# Substitutions in a minibinder against a Paenibacillus SRPBCC protein

The starting design is a helical minibinder of 83 residues, set against an SRPBCC domain-containing protein from Paenibacillus.

Target: MFKKKEAPALKSKIKGNVLLVERVFDAPRELVFQAYSEAEHLVKWWGPAGWSLKACNVDFRAGGAWHYCLEASDEQTRSWGKSVYRDISVPDKIVYGDYVSDEDGSVNEDRVIIVTLAFAEEKGKTKLINRAEFVSSGALKRTVELGLVGGISQTWDRLAQYLRGIQTS

Starting design: MDEETREELRELLVYAEREIERLEREGRDDGDDARKLYELRILRKFARWALDGIDDDELEDIAMSRFPLPAAVVRAIQRILGR

Structure prediction before any mutation:
């Protein structure tokens, strides 16, 4: 009998300036939430294929921030980002403003994506829902045309793999 | 966008188009080839848009998606925006 590997379907929907992406993860809600909340987890799974965190500073509280640097596999290209937490409801929800940043943490306050992560329990598994509100529908459309949904899919494949690894040890 | 950057984008576009054609003809539909093809198609699309006249506000909106674009696209955006 051949062992079949079945990846859960990633579902996406666009409504104006809002992108909704969801996927079921084979892990309890508390574990998936922890994977998003702690630097020691984020450094191991965050980013699409070919990118890794080279800096990751997390102050996980409302008003705190996650300040990070993604480095491409060419070891030359770096992208700084900052997520400013607005609301945290353990283990159900994280709301944050997402920014491109400088290395010192400076951001353009007028250019933010408001992200809501919802962690719903589903028969011992987790339905993770990412709701991202862009500055405009045009901004969202352009970013999707450049592969935004594919990038999220790659990042969540890494999350799924990471969650499997820490549950089998 | 200055002329040096524009010429670099033209060269990048030629490279992307050539490599896409090669991978579509010879590449495997999995693994590294699939990832390269995916990234090259994004690079091609971006280079065409930038050369056609993408403005700074639109570039800023693209840059803030948080999910990294291919490295070559990120470098091009950073150069165009002076970062």
């Amino acid at each position: 009998m051949f062992k079949k590997k079945e990846a859960p379907a990633l579902k996406s929907k666009i409504k104006g300036n809002v992108l909704l992406v969801e996927r079921v993860f084979d892990a309890p809600r508390e574990l998936v939430f922890q994977a998003y909340s702690e630097a020691e987890h984020l450094v191991k799974w965050w980013g699409p294929a070919g990118w890794s965190l080279k800096a990751c500073n997390v102050d996980f509280r409302a008003g705190g921030a996650w300040h990070y640097c993604l480095e491409a596999s060419d070891e030359q290209t770096r992208s700084w980002g900052k997520s400013v937490y607005r609301d945290i409801s353990v283990p159900d929800k994280i709301v944050y403003g997402d920014y491109v940043s400088d290395e010192d943490g400076s951001v353009n306050e007028d250019r933010v994506i408001i992200v809501t992560l919802a962690f719903a329990e589903e028969k011992g598994k987790t339905k993770l829902i990412n709701r991202a509100e862009f500055v405009s529908s045009g901004a969202l459309k352009r970013t999707v045309e450049l592969g935004l949904v594919g990038g999220i899919s790659q990042t969540w494949d890494r999350l799924a793999q990471y969650l499997r690894g820490i549950q089998t040890s | 966008m200055d002329e040096e950057t524009r010429e670099e984008l033209r060269e990048l576009l030629v490279y992307a188009e050539r490599e896409i054609e090669r991978l579509e003809r010879e590449g495997r539909d999995d693994g590294d080839d699939a990832r390269k093809l995916y990234e090259l198609r994004i690079l091609r699309k971006f280079a065409r848009w930038a050369l056609d006249g993408i403005d700074d506000d639109e570039l800023e909106d693209i840059a803030m998606s948080r999910f990294p674009l291919p490295a070559a696209v990120v470098r091009a955006i950073q150069r165009i925006l002076g970062r």

The binder's second helix lies along the target around Leu146, and its acidic third helix faces the target's Arg111 and Arg142. The following loop reaches toward the target's Trp46 and Trp51, and the fourth helix rests by Thr77. All structures and binding effects here come from computation, not experiment.

## I62H/A71E

The binder's Ile62, in the loop, packs on the target's Leu146, while Ala71, in the fourth helix, touches Thr77. Together, the substitutions are predicted to make it bind worse, and the starting design stays.

His62 meets the target's Arg142 instead, and Glu71 lies against Ala72 and Asp74. The binder's Arg75 also loses its hydrogen bond to Thr77. Repulsion between Glu71 and Asp74 is a plausible cause, as is the lost hydrophobic contact, but the two cannot be separated.

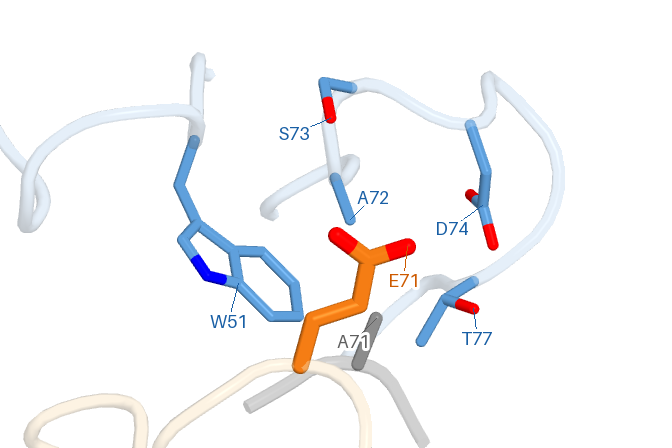
A71E near the target's Trp51, Asp74 and Thr77, with the old side chain gray, the new one orange and target residues blue. Each close-up shows one of several predicted models, with close polar atoms joined by dashes; the text follows the consensus of the predictions, so the two can differ.

## F46N/S65N

Phe46, in the binder's second helix, only grazes the target's Leu146, and Ser65, in the loop, rests on Thr143. Introduce asparagine at both positions and what you get is a large decline in predicted binding, so neither is kept.

The mutant cannot be placed reliably on the target, leaving no contacts to interpret. Either substitution could be responsible.

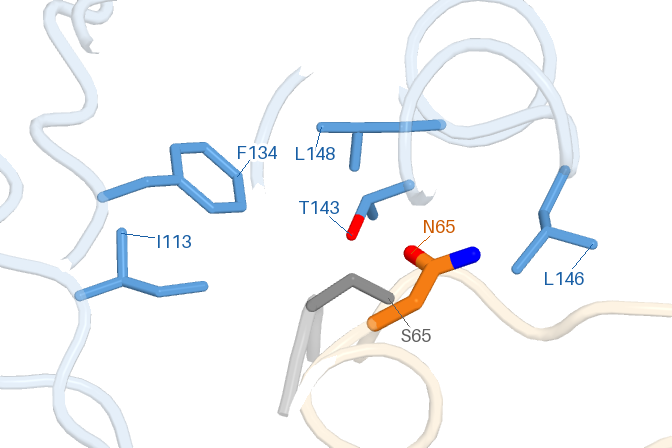
S65N with the target's Ile113, Phe134, Thr143, Leu146 and Leu148.

## M64W

The binder's loop residue Met64 lies on the target's Arg111, Val112 and Ile113. Compared with the starting design, M64W produces roughly equivalent predicted binding and is set aside.

Trp64 reaches the target's Val100 instead, while the binder's Ile62 and Ser65 leave Leu146 and Thr143. The bulky ring seems to trade one set of contacts for another.

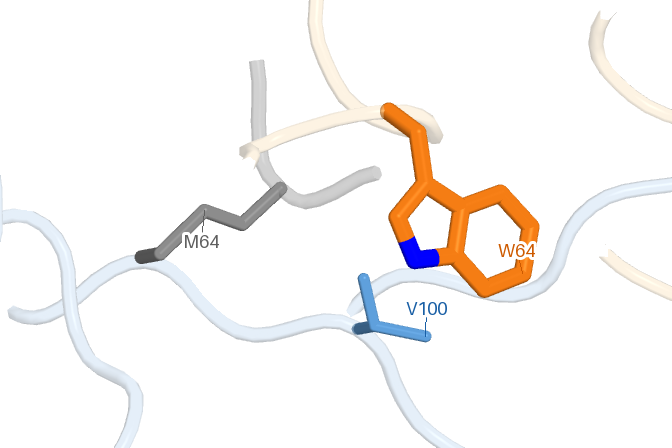
M64W by the target's Val100, with the old binder overlaid on the new pose.

## P70E/Q78L

The binder's Pro70, at the end of the loop, has no lasting target contact. Gln78, in the fourth helix, hydrogen-bonds to the backbone of the target's Arg78. The pair's computed effect is strongly unfavorable, and both are dropped.

No dependable bound arrangement emerges. A leucine side chain cannot form that hydrogen bond, and removing proline may loosen the approach to the helix, but neither explanation is tested alone.

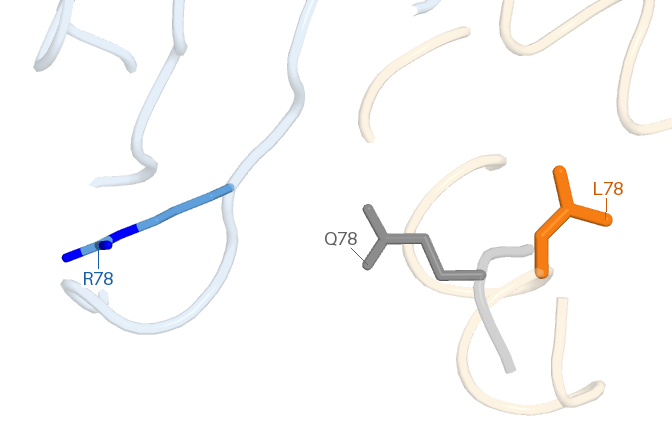
Q78L by the target's Arg78, with the mutant overlaid on the earlier design's pose.

## F46E

Here the binder's Phe46, with its faint contact to the target's Leu146, changes by itself. The predicted interaction suffers greatly, and phenylalanine stays.

Again the binder's placement is uncertain. So slight a contact does not explain the loss; the ring may instead support the binder's own fold, which a polar or charged group could disturb. That would also fit F46N/S65N, though it does not clear Asn65.

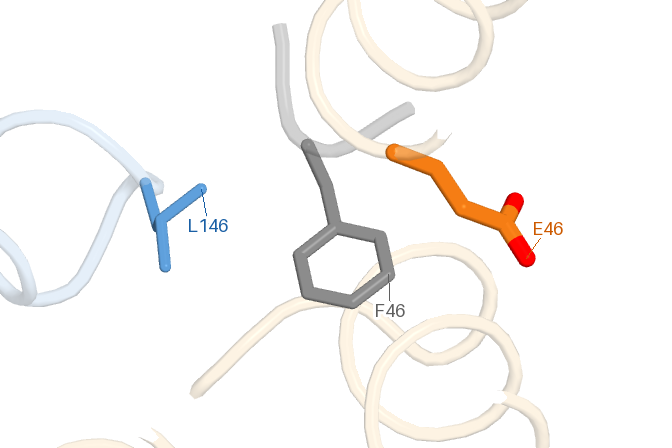
F46E beside the target's Leu146.

## L69W

Leu69, in the binder's loop, packs against the target's Leu146. With tryptophan there, the binder is expected to bind about as before, so the starting design remains the best design so far.

Trp69 keeps that contact. The binder's Asp57 gains a backbone hydrogen bond to Arg111 and its Phe67 reaches Thr155, while Ser65 leaves Thr143. Extra bulk apparently fits without offering a net advantage.

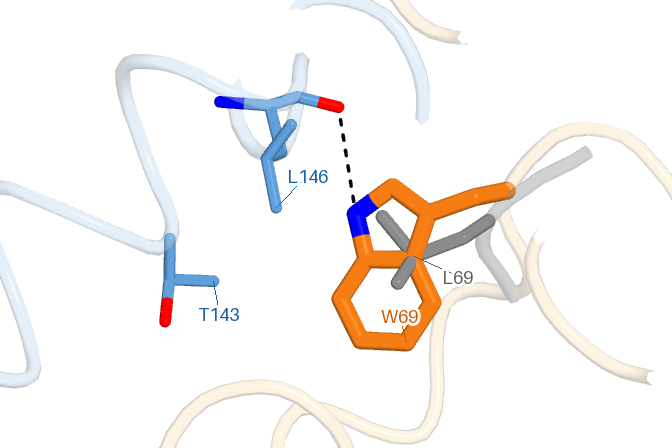
L69W with the target's Thr143 and Leu146.

## F67S

The binder's loop sets Phe67 among the target's Trp46, Leu148 and Ile152. Introduce serine and predicted binding hardly shifts; the substitution is not adopted.

Ser67 makes no persistent contact with the target. Removing an aromatic ring from hydrophobic surroundings would usually be costly, and the contacts do not explain this tolerance.

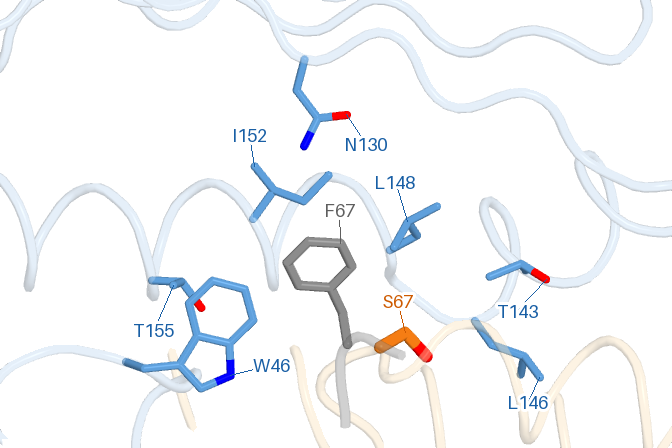
F67S among target residues including Trp46, Leu148, Ile152 and Thr155.

## R35Q/S65V

Arg35, in the binder's second helix, just brushes the target's Ala49, and Ser65 rests on Thr143. Compared with the starting design, this mutant gives tighter predicted binding and becomes the best design so far.

Gln35 hydrogen-bonds to the target's Gln154, amide to amide. Val65 keeps Thr143 and adds Ile113 and Phe134, natural partners for a small hydrophobic side chain. Either could help, and this mutant cannot apportion the credit.

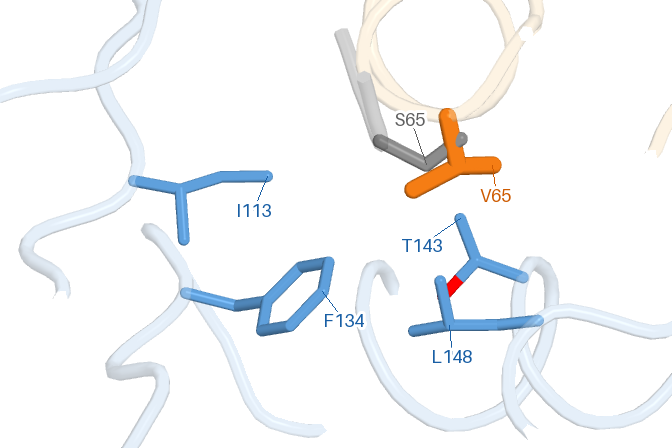
S65V with the target's Ile113, Phe134, Thr143 and Leu148.

## V74T

Val74, in the binder's fourth helix, touches the target's Trp51 and Thr77. The computed effect of threonine is essentially null, and R35Q/S65V remains the best design so far.

Thr74 holds the same contacts, probably because threonine and valine share a branched shape. Elsewhere, the binder's Arg66 gains a salt bridge to Asp98 and its Phe67 packs on Ile152 and Thr155, without evident benefit.

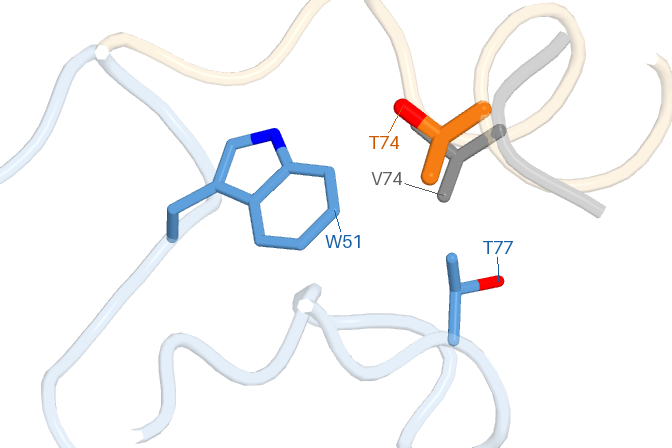
V74T against the target's Trp51 and Thr77.

## L69P

In the best design so far, Leu69 packs on the target's Leu146 and forms a backbone hydrogen bond with Trp51. With proline in its place, the predicted interaction benefits, and L69P is carried forward.

Pro69 keeps the hydrogen bond, though the Leu146 contact fades in this model. The binder's Phe67 gains Ile152 and Thr155, but it did so in V74T to no effect. More likely, proline's ring restrains the loop in a suitable shape, which the merely larger tryptophan would not do.

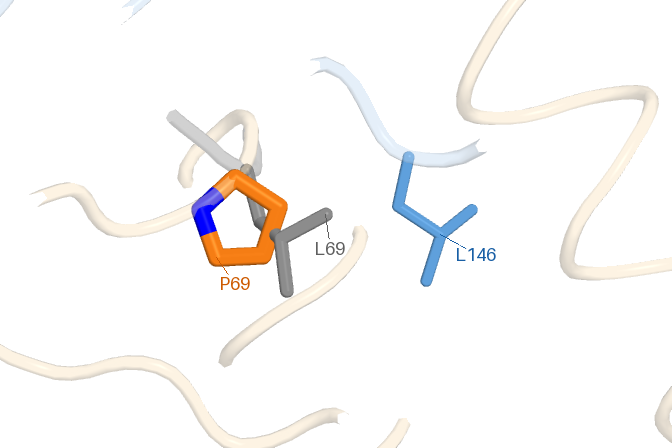
L69P near the target's Leu146.

## I42V

Ile42, in the binder's second helix, sits against the target's Leu146. Shortening it to valine is predicted to make little difference to binding, and isoleucine is retained.

Val42 still reaches Leu146, suggesting that the extra carbon adds little here.

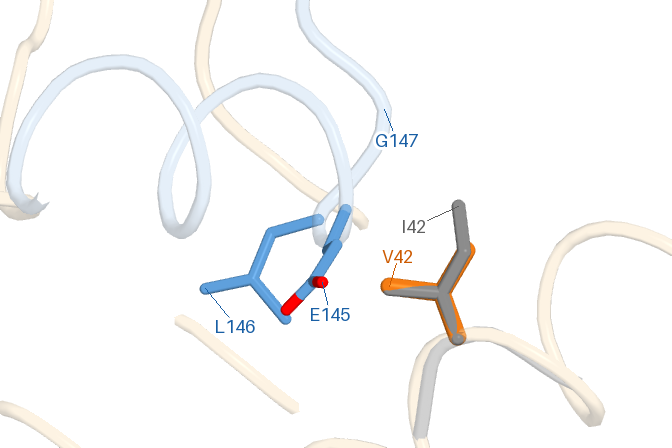
I42V beside the target's Glu145, Leu146 and Gly147.

## Y38W

Tyr38, also in the second helix, now only skims the target's Gly147, Gly150, Gly151 and Gln154. Introduce tryptophan and you get no clear shift in modelled binding, so tyrosine stays.

Trp38 settles on Gly147 and Gly150. Glycines expose backbone on which a flat ring can lie, but this closer fit seems to earn little.

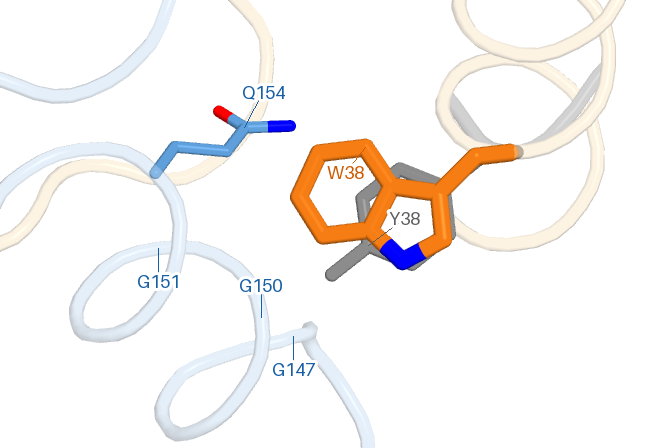
Y38W with the target's Gly147, Gly150, Gly151 and Gln154.

## R66P

The binder's loop residue Arg66 now packs on the target's Trp46, Trp66, Tyr96 and Asp98. It hydrogen-bonds to Ser83 and Tyr96, and through the backbone to Trp46. Compared with the best design so far, R66P produces tighter predicted binding and joins R35Q/S65V/L69P.

Pro66 keeps the backbone bond and packs on the target's Trp46 and Tyr68. Arginine's other contacts disappear, as does that between the binder's Met64 and Ile113. Proline may stiffen the loop further while avoiding the cost of burying a flexible, charged side chain among aromatic rings.

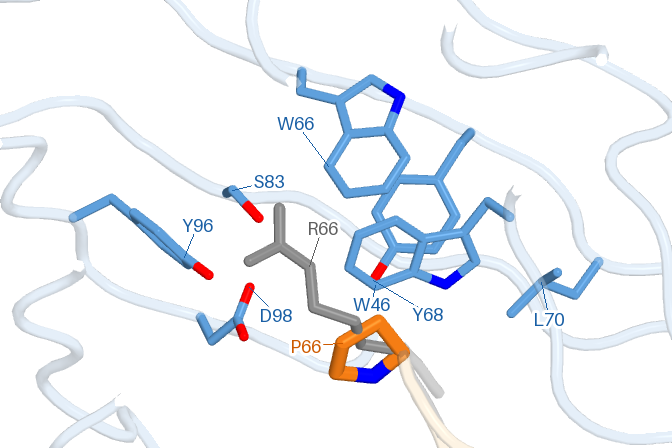
R66P among target residues including Trp46, Trp66, Tyr68, Tyr96 and Asp98.

## K45R

Lys45, in the binder's second helix, lies against the target's Glu145. The predicted effect of arginine is close to null, and it is not carried forward.

Arg45 adds a hydrogen bond to the Glu145 backbone, while the binder's Asp57 loses its backbone bond to Arg111. These changes may offset each other, and either long, positive side chain appears to suit this acidic neighbor.

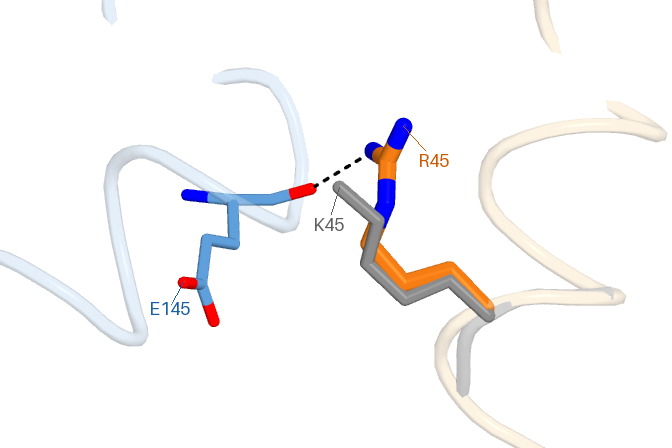
K45R next to the target's Glu145.

## V65S

In the best design so far, Val65 has come to pack on the target's Tyr68, Ser79, Trp80, Gly81 and Val100. When it reverts to serine, the predicted interaction is largely unaffected, and valine stays.

Ser65 only brushes Thr143 and Leu148. The binder's Pro66 stops packing on Trp46, but Met64 settles on Arg111, Val112 and Ile113, perhaps compensating. Valine therefore looks dispensable here. That hints at a role for Gln35 in the earlier gain, although the added prolines prevent a clean comparison.

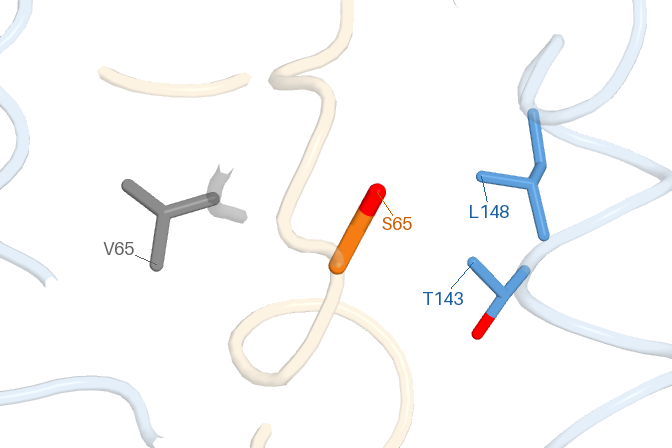
V65S near the target's Thr143 and Leu148, with the old binder overlaid on the new pose.

## The final design and what the target wants

The best design overall is R35Q/S65V/R66P/L69P, predicted to bind far better than the start, with a confidently modelled interface.

Final design: MDEETREELRELLVYAEREIERLEREGRDDGDDAQKLYELRILRKFARWALDGIDDDELEDIAMVPFPPPAAVVRAIQRILGR

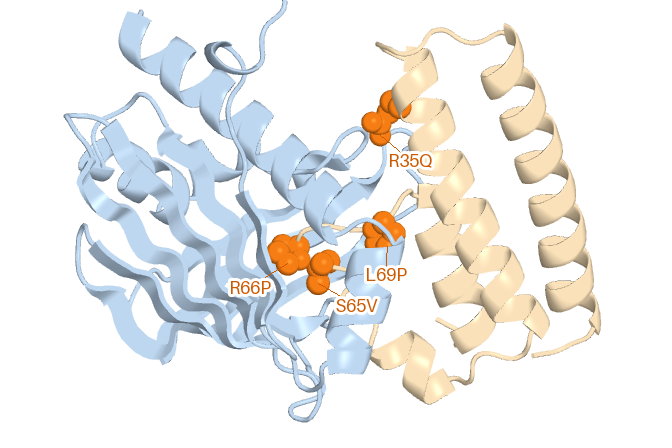
The whole final complex, with the target pale blue, the binder pale orange and side chains that differ from the start as orange spheres.

The predictions most clearly favor proline at binder positions 66 and 69, each an improvement when introduced singly. This presumably rigid loop makes backbone hydrogen bonds to the target's Trp46 and Trp51. Gln35 with Val65 is favored as a pair, though serine serves about as well at 65 once both prolines are present.

Around the loop, the modelled interface uses the binder's hydrophobic Ile42, Phe46, Trp49 and Ile62 to cover the target's Leu146, and its acidic Asp57, Glu60 and Asp61 to pair with Arg111. The binder's Arg75 meets Asp74, and its Gln78 bonds to the backbone of Arg78. Most of these residues are never varied alone, so their individual worth is uncertain.

The predictions argue for keeping phenylalanine at binder position 46 and against a polar or acidic replacement. They also disfavor I62H/A71E, which brings like charges together at the target's Asp74, and P70E/Q78L. Tryptophan at 38, 64 or 69 brings no predicted gain, while 42, 45 and 74 accept conservative substitutions and 67 tolerates even serine. On this target, the predictions appear to reward the shape of the loop more than added bulk.